# A nanobody against a Cytophagales plasmid stabilization protein

The surface this nanobody covers is largely helical, with acidic side chains lying beside nonpolar ones and a strand along one edge. It belongs to a plasmid stabilization system protein from Cytophagales.

Target sequence: MNLIWEPDAKEDVRLIYAQLYDHSPALADDWSDELEKKVTTLLNFPEMGRLVPELQIRFIREVFVRRFRLVYQYQDNVVRVLAIRPMGRPLGKI

Starting nanobody sequence: QVQLQESGGGLVQPGGSLRLSCAASGGSSSVAVYSWVRQAPGEGREWVSSIRLRDGATFYADSVKGRFTIARDNVKNTLYLLMDSLKSDDTAVYYCAKNLDFPGHNIFVHWGQGTQVTVSS

A model of the two together, with the target as the first chain:
């Protein structure tokens, strides 16, 4: 099982962590802990995420980390993290 | 707001010792890794040492193994770098950094301002 982070997804993590940290360091740290756990679980169960409703593409899925959507592609034994986006807002460009 | 603040740098003779400190703010995360990174004049950044909070595991660049020791005081939330047997090649600005260590990805999220270490006879 290969895991790839797209550059935009790496930047999403950095920006979200900074936003949460400005609110509360504890929130940022709790979120990063949950993100790690979710990514680890995802590597064991790559089809656990639901299909992204906006895209309706079978190999693009999402799981949730607190109030954020972790959007990923699972194809050919590769999990590719595409984006992390807030819930309750339009998905935007992937 | 300053999340990481280094101190303890200075001028020291070859063979001497220094202890660097890094005061951190905020909570702790199980994925957090604290690192020392140095930059010599005209050089790129060089990773020196890391400590992973989850299990306390320590890691060292080959250039400093056996001479430098990284430690953390969890109560004071303070990171230390104990530097022994200093050489002129150790002259650099030393930065404290916080990174998050995810499967397949390591993200530096906070950097300190740096403290100067000069090893000169």
């Amino acid at each position: 099982m290969n895991l790839i982070w797209e550059p935009d997804a790496k930047e999403d993590v950095r920006l979200i962590y900074a936003q949460l940290y400005d609110h509360s360091p504890a929130l940022a740290d709790d979120w990063s802990d949950e993100l790690e756990k979710k990514v680890t679980t995802l590597l064991n169960f790559p089809e656990m995420g639901r299909l992204v409703p906006e895209l309706q593409i079978r190999f693009i899925r999402e799981v949730f980390v607190r109030r954020f959507r972790l959007v990923y592609q699972y194809q050919d034994n590769v999990v590719r993290v595409l984006a992390i986006r807030p819930m309750g807002r339009p998905l935007g460009k992937i | 707001q300053v999340q990481l603040q280094e101190s303890g740098g200075g001028l020291v003779q070859p063979g001497g010792s220094l202890r660097l400190s890094c005061a951190a703010s905020g909570g702790s995360s199980s994925v957090a890794v604290y690192s020392w990174v140095r930059q010599a004049p005209g050089e790129g950044r060089e990773w020196v040492s890391s400590i992973r909070l989850r299990d306390g595991a320590t890691f060292y660049a080959d250039s400093v193994k056996g001479r430098f020791t990284i430690a953390r005081d969890n109560v004071k939330n303070t990171l230390y770098l104990l530097m022994d047997s200093l050489k002129s090649d150790d002259t650099a600005v030393y930065y404290c950094a916080k990174n998050l260590d995810f499967p397949g990805h390591n993200i530096f999220v906070h950097w300190g301002q740096g403290t100067q270490v000069t090893v000169s006879s």

Numbering runs sequentially along each chain and follows no antibody scheme. All structures, and every verdict on whether binding rises, falls or holds, come from computation rather than measurement.

## The CDR1 serines and the CDR3 loop

What does Ser30→Ala/Gly104→Ala do? In CDR1, Ser30 hydrogen-bonds to target Asp33 through its side chain and backbone, while Gly104 in CDR3 grazes target Leu3. Predicted binding is weaker than for the starting design, which remains the baseline, and no reliable bound arrangement emerges. Losing the hydroxyl or the glycine's flexibility could be responsible.

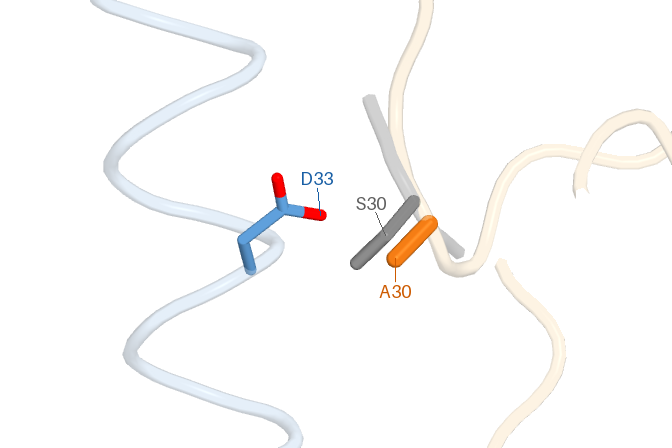
Ser30→Ala beside target Asp33, with the old side chain gray, the new one orange and target residues blue. In every panel, a dashed line is a polar contact in that particular model; a bond that most other predictions lack is treated as absent in the text.

How does Val109→Thr fare? This CDR3 valine rests against target Tyr17. Computed binding goes down sharply, and the nanobody cannot be placed with confidence. Threonine has nearly the shape of valine, so the likely problem is a polar hydroxyl where the ring favors a nonpolar neighbor.

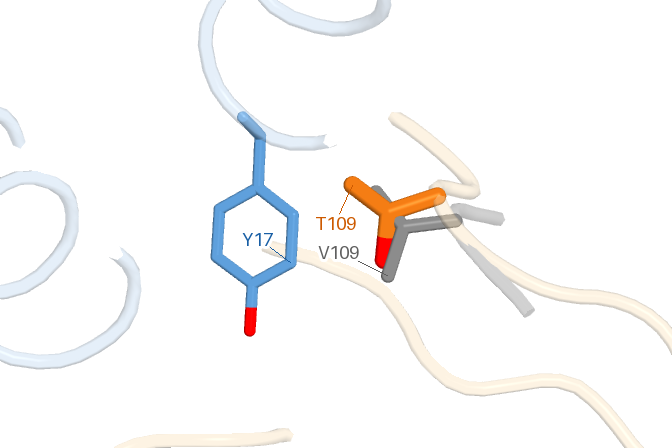
Val109→Thr beside target Tyr17.

What about Ser30→Gln/Gly104→Val? Again the serine bonds to target Asp33 and the glycine skims target Leu3. This design is expected to be a far weaker binder, with no dependable pose. Glutamine may be too long to reproduce the serine's bond, or branched valine may strain CDR3.

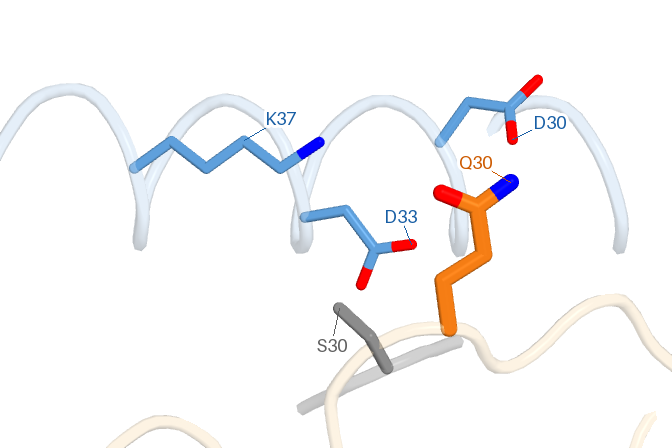
Ser30→Gln with target Asp30, Asp33 and Lys37.

What happens with Gly104→Trp alone? The glycine only just reaches Leu3 on the target's strand. The replacement is predicted to weaken binding. Tryptophan does lie against Leu3, which suggests that the contact is worth less than glycine's small size or backbone freedom.

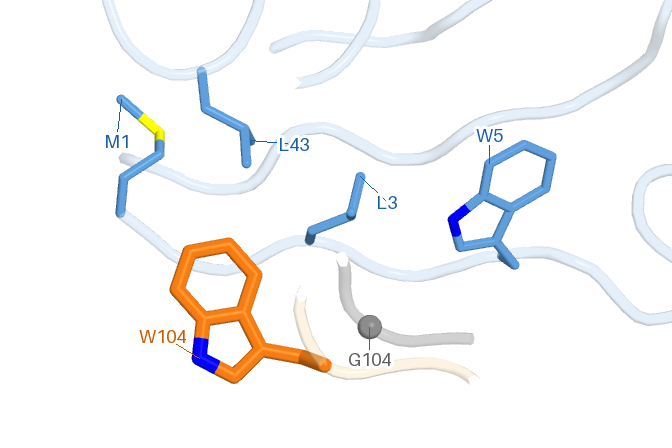
Gly104→Trp with target Met1, Leu3, Trp5 and Leu43.

How does the loop respond to Pro103→Val/Gly104→Ile? Pro103 touches target Val39 and makes a backbone hydrogen bond to target Trp5, while Gly104 brushes Leu3. Computed binding goes down. Valine finds no lasting partner, isoleucine hardly reaches Leu3, and a backbone bond to target Tyr21 passes from binder Ser25 to Val2. Adjacent branched residues may distort the turn.

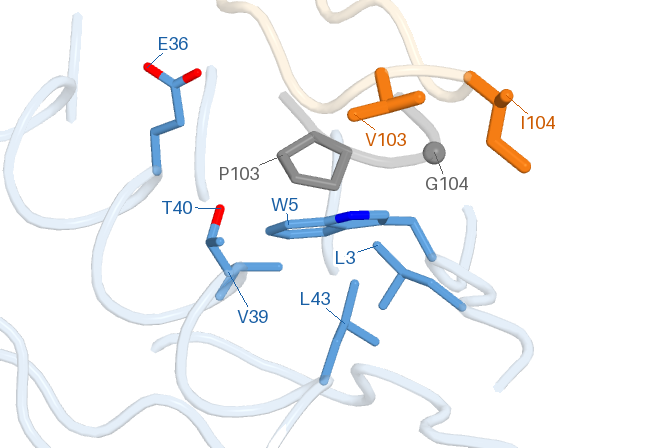
Pro103→Val/Gly104→Ile near target Leu3, Trp5, Val39 and Leu43.

What follows from Ser29→Asn/Asn106→Tyr? Ser29 in CDR1 lies against target Asp29 and hydrogen-bonds to Asp33, whereas Asn106 in CDR3 has no consistent partner. Predicted binding is stronger, and this design becomes the baseline. Neither new residue holds a steady contact. The backbone of binder Phe108 gains a bond to target Arg14, while binder Ser25 and His105 release target Tyr21 and Lys10, respectively. These shifts do not clearly explain the gain or single out either replacement.

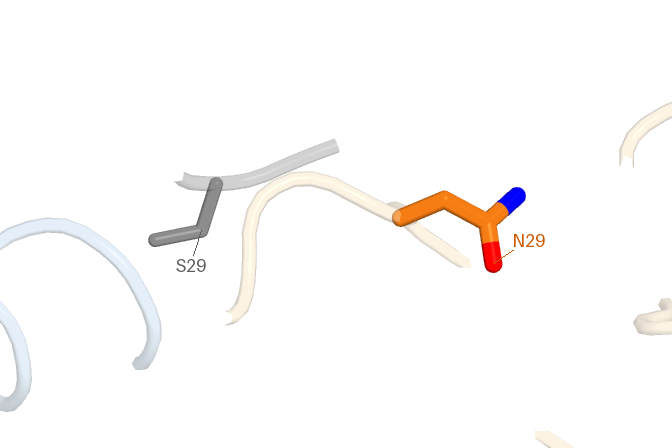
Ser29→Asn, with the old binder laid onto the new pose and no target residue close enough to draw.

What is the effect of Pro103→Gly/His105→Asp? Pro103 now touches target Leu43, and His105 lies against target Leu3 and Trp5, bonding to the Leu3 backbone. Computed binding is about the same, so the baseline stays. Glycine only grazes Leu3, but aspartate forms a salt bridge with target Lys10. CDR1 gains contacts as CDR3 loses others, and the changes may cancel.

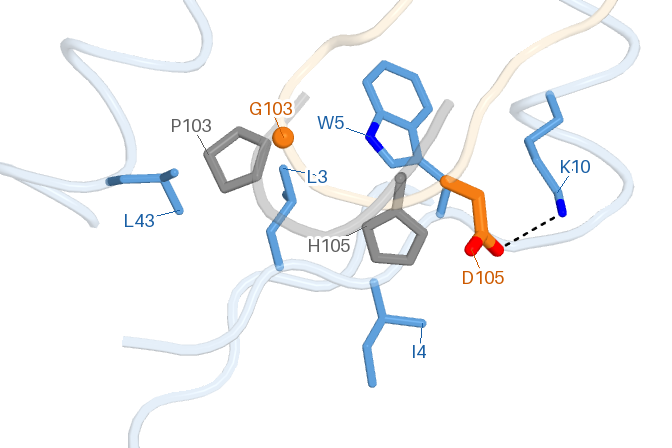
Pro103→Gly/His105→Asp near target Leu3, Trp5, Lys10 and Leu43.

## Along the target's helices

Where does Val31→Trp/Ile107→Tyr lead? Val31 in CDR1 has no steady contact in this baseline, while Ile107 in CDR3 nestles among target Trp5, Lys10, Val13 and Arg14. Predicted binding is much weaker, and the pose becomes uncertain. Either large ring could crowd the interface.

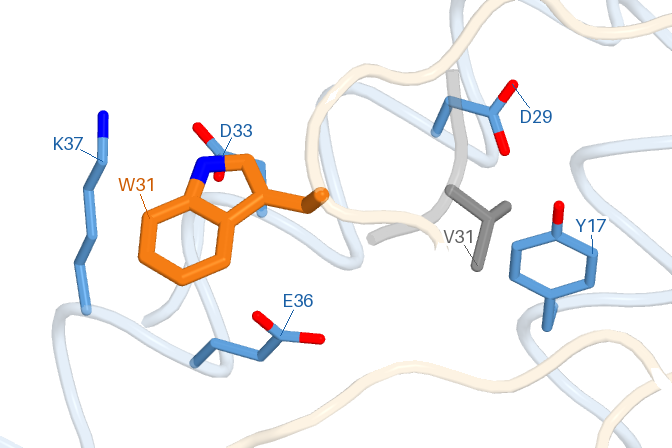
Val31→Trp, laid onto the earlier design's pose, near target Tyr17, Asp29, Asp33, Glu36 and Lys37.

What does Lys98→Asn change? At the base of CDR3, Lys98 is now only in light contact with target Tyr17 and Asp29. Computed binding drops steeply, leaving no trustworthy placement. Short, neutral asparagine probably gives up an attraction to the acidic surface that matters even without tight contact.

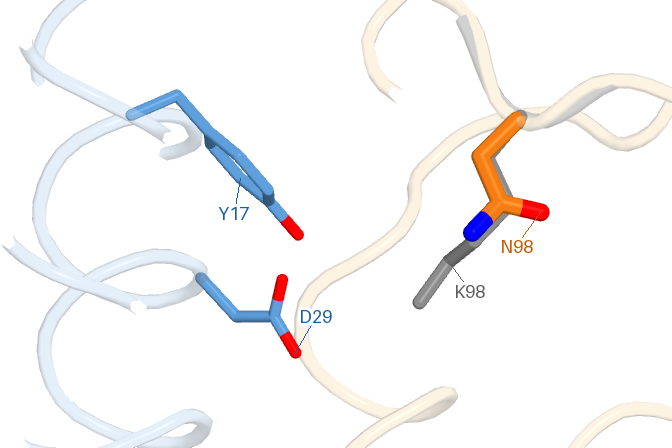
Lys98→Asn, laid onto the earlier design's pose, with target Tyr17 and Asp29.

And Leu100→Gly? This CDR3 leucine sits against target Ser32. The replacement is predicted to weaken binding greatly, and no convincing complex results. Removing the side chain probably leaves a gap and loosens the loop.

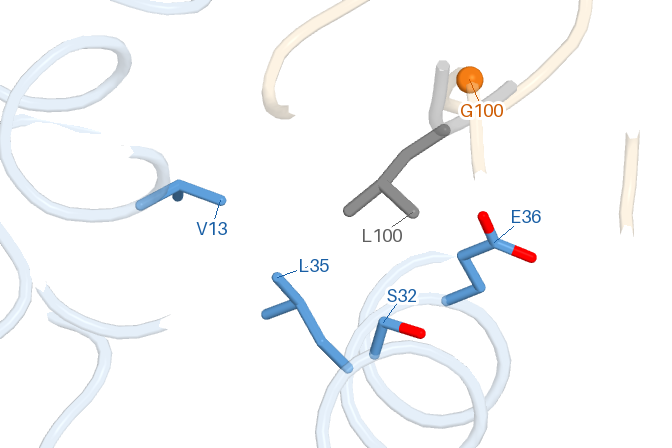
Leu100→Gly with target Val13, Ser32, Leu35 and Glu36.

How does Ser28→Arg/Ile107→Gln compare? Ser28 in CDR1 brushes target Asp29, and Ile107 fills the space by target Trp5, Lys10, Val13 and Arg14. The design is expected to be a much weaker binder, and its position is unresolved. Losing the isoleucine's nonpolar fit is a plausible cause, although the arginine may contribute.

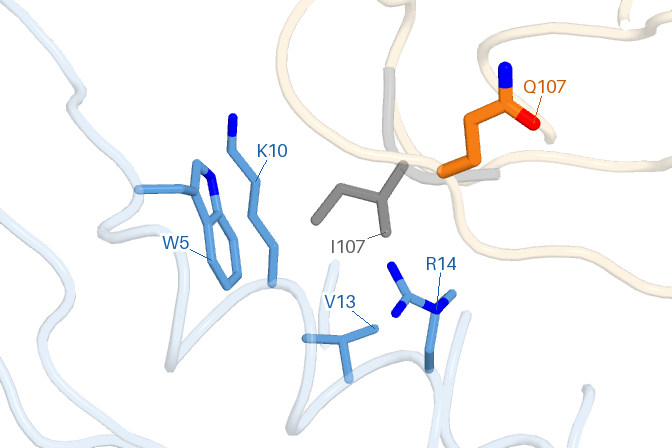
Ile107→Gln among target Trp5, Lys10, Val13 and Arg14.

What comes of Pro103→His? The proline leans on target Leu43. Computed binding goes up, and the histidine joins the baseline. It contacts target Leu3, Thr40 and Leu43 and hydrogen-bonds to Glu36 and Thr40. Some other CDR3 contacts are lost, while CDR1 gains bonds to target Ser32 and Asp33. A ring with polar nitrogens seems well suited to this partly nonpolar, partly polar site.

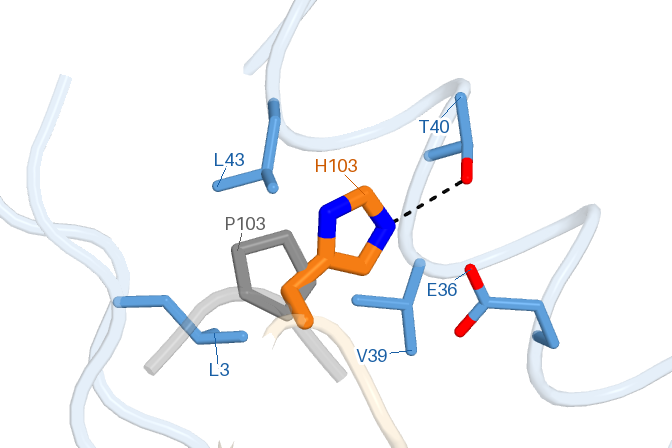
Pro103→His with target Leu3, Glu36, Val39, Thr40 and Leu43.

## The rim of the interface

What does Ser28→Tyr bring? The serine has only a glancing contact with target Asp29. Predicted binding is essentially unchanged, and the baseline is kept. Tyrosine finds no regular partner, so its ring probably stays outside the interface.

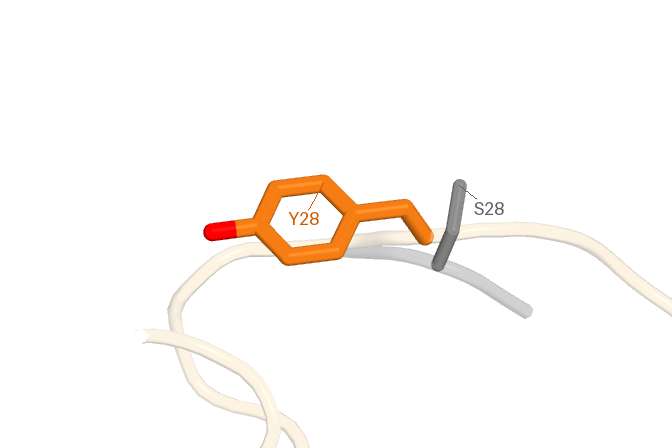
Ser28→Tyr, with no target residue close enough to draw.

What about Tyr106→Val? The tyrosine just reaches target Lys10. Computed binding holds about level, and tyrosine stays. Valine touches Lys10 just as lightly, suggesting that an aromatic ring is not needed here.

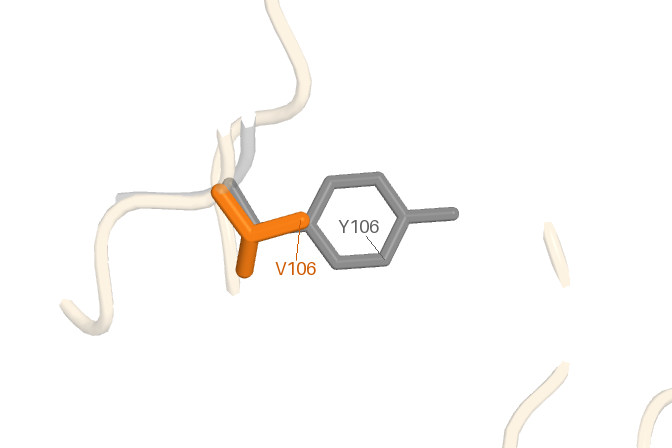
Tyr106→Val, with no target residue near enough to show.

## The acidic patch and the strand edge

How does Asn29→Lys/His103→Met turn out? Binder Asn29 touches target Asp29 and bonds to Ser32, while His103 spans target Leu3 and Leu43 and bonds to Glu36 and Thr40. Predicted binding is weaker. Lysine makes no stable contact, methionine keeps only Leu43, and binder Ser30 loses its backbone bond to target Asp33. New packing elsewhere apparently cannot offset the lost hydrogen bonds, though the two replacements cannot be judged separately.

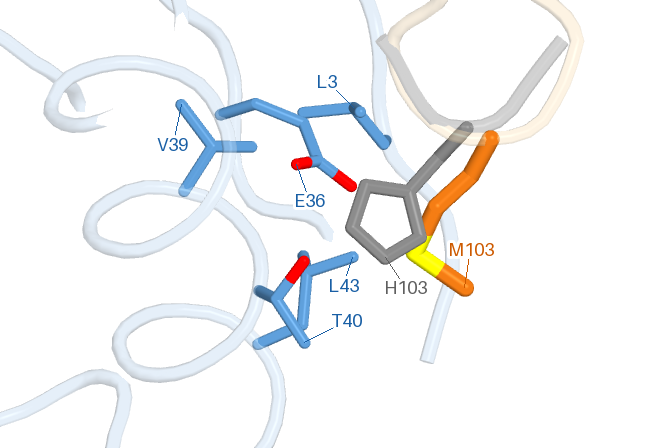
His103→Met with target Leu3, Glu36, Val39, Thr40 and Leu43.

What happens with Asn29→Ser/Tyr34→Leu? The asparagine meets target Asp29 and Ser32, while Tyr34, also in CDR1, has no persistent target contact. The pair is predicted to strengthen binding and is carried into the baseline. Serine, the starting residue here, keeps the asparagine's contacts and adds a hydrogen bond to target Asp33. Binder Ser28 gains a backbone bond to target Asp29, although binder Val31 loses one to Asp33. A small hydroxyl may fit this acidic patch better, but the leucine could also help indirectly.

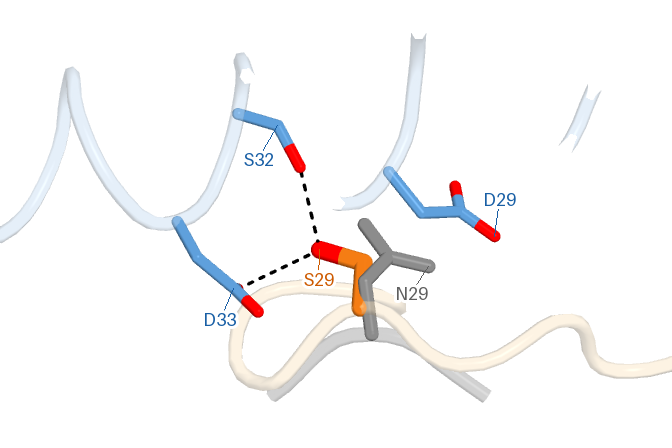
Asn29→Ser with target Asp29, Ser32 and Asp33.

What is the result of Ser30→Thr/Phe102→Pro? Ser30 bonds to target Asp33, and Phe102 in CDR3 presses against target Trp5, Leu35 and Glu36. Computed binding goes far down, with no reliable pose. Proline removes a broad nonpolar surface and constrains the backbone, and threonine's extra methyl may also interfere.

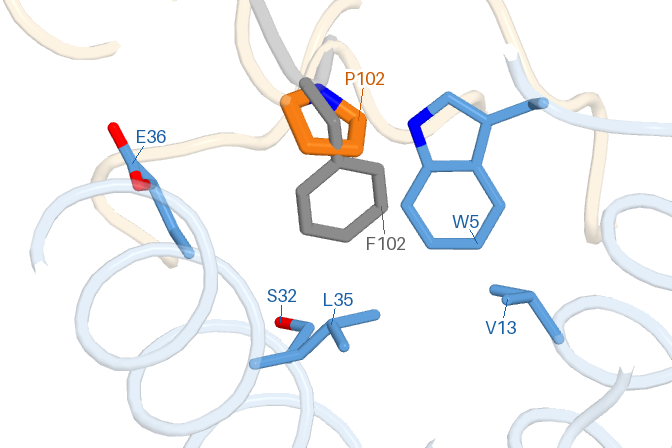
Phe102→Pro with target Trp5, Val13, Ser32, Leu35 and Glu36.

How does Ser28→Lys/Lys98→Arg fare? The Ser28 backbone bonds to target Asp29, while Lys98 forms a salt bridge with that aspartate and hydrogen-bonds to target Tyr17. Predicted binding hardly moves, and the baseline stands. Lys28 preserves the backbone bond, Arg98 only skims target Tyr21, and binder Val109 picks up target Ala18. Positive charge near the acidic patch may make up for the lost bridge.

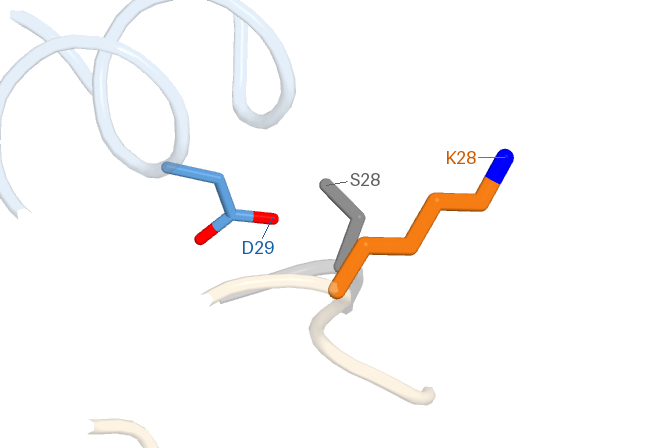
Ser28→Lys beside target Asp29.

What does Ser29→Asp/His105→Asp do? Ser29 touches target Asp29 and bonds to Ser32 and Asp33, while His105 holds target Leu3 and Trp5. This design is expected to be a far weaker binder. The binder's new Asp29 has no steady contact, while its Asp105 touches target Trp5 and forms a salt bridge with Lys10. Since His105→Asp is tolerated in an earlier pairing, repulsion between binder position 29 and the acidic patch is the likelier cause, though it is not isolated.

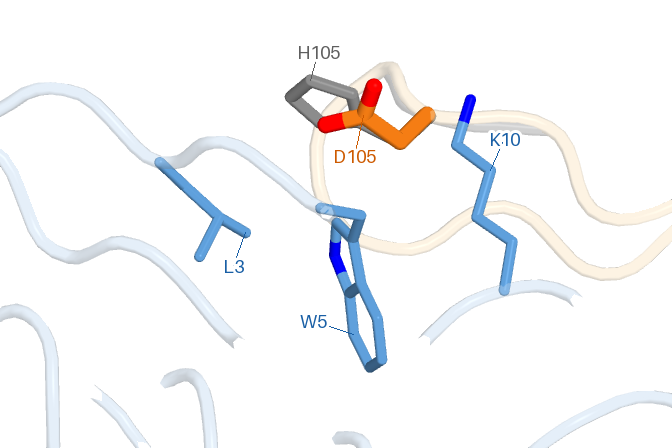
His105→Asp with target Leu3, Trp5 and Lys10.

## The whole interface

The best design is the one produced by Asn29→Ser/Tyr34→Leu. It differs from the start by Tyr34→Leu/Pro103→His/Asn106→Tyr, its predicted binding is far stronger, and its interface is modelled with confidence.

Its sequence is: QVQLQESGGGLVQPGGSLRLSCAASGGSSSVAVLSWVRQAPGEGREWVSSIRLRDGATFYADSVKGRFTIARDNVKNTLYLLMDSLKSDDTAVYYCAKNLDFHGHYIFVHWGQGTQVTVSS

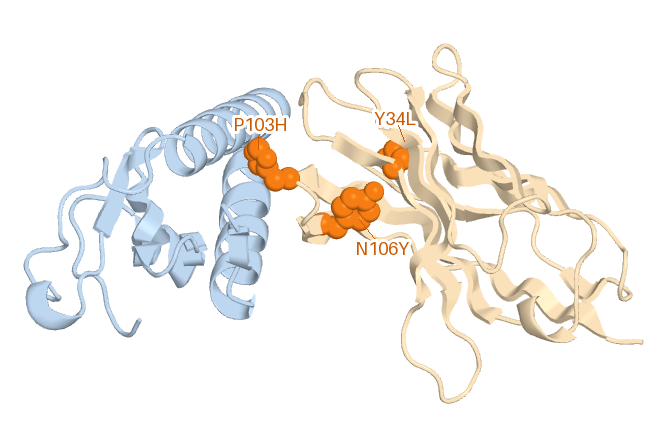
The final complex, with the target pale blue, the binder pale orange and the side chains that differ from the start as orange spheres.

What does this target want from a binder? Opposite target Asp29, Ser32 and Asp33, the predictions favor small hydrogen-bonding serines at binder positions 29 and 30, with a positive side chain at 98. Across the helices and strand, they favor nonpolar packing from binder Leu100, Phe102, Ile107 and Val109, with single replacements supporting this only at 100 and 109. They also favor histidine at 103, which bonds to target Glu36 and Thr40, followed by glycine at 104. Binder His105 contacts the strand, while positions 28 and 106 allow some variety.

The predictions argue against enlarging binder Gly104, stripping the side chain from Leu100, or putting a short neutral residue at 98 or a polar one at 109. Less directly, through paired replacements, they disfavor an acid at 29, proline at 102 and a bulky or polar substitute for Ile107.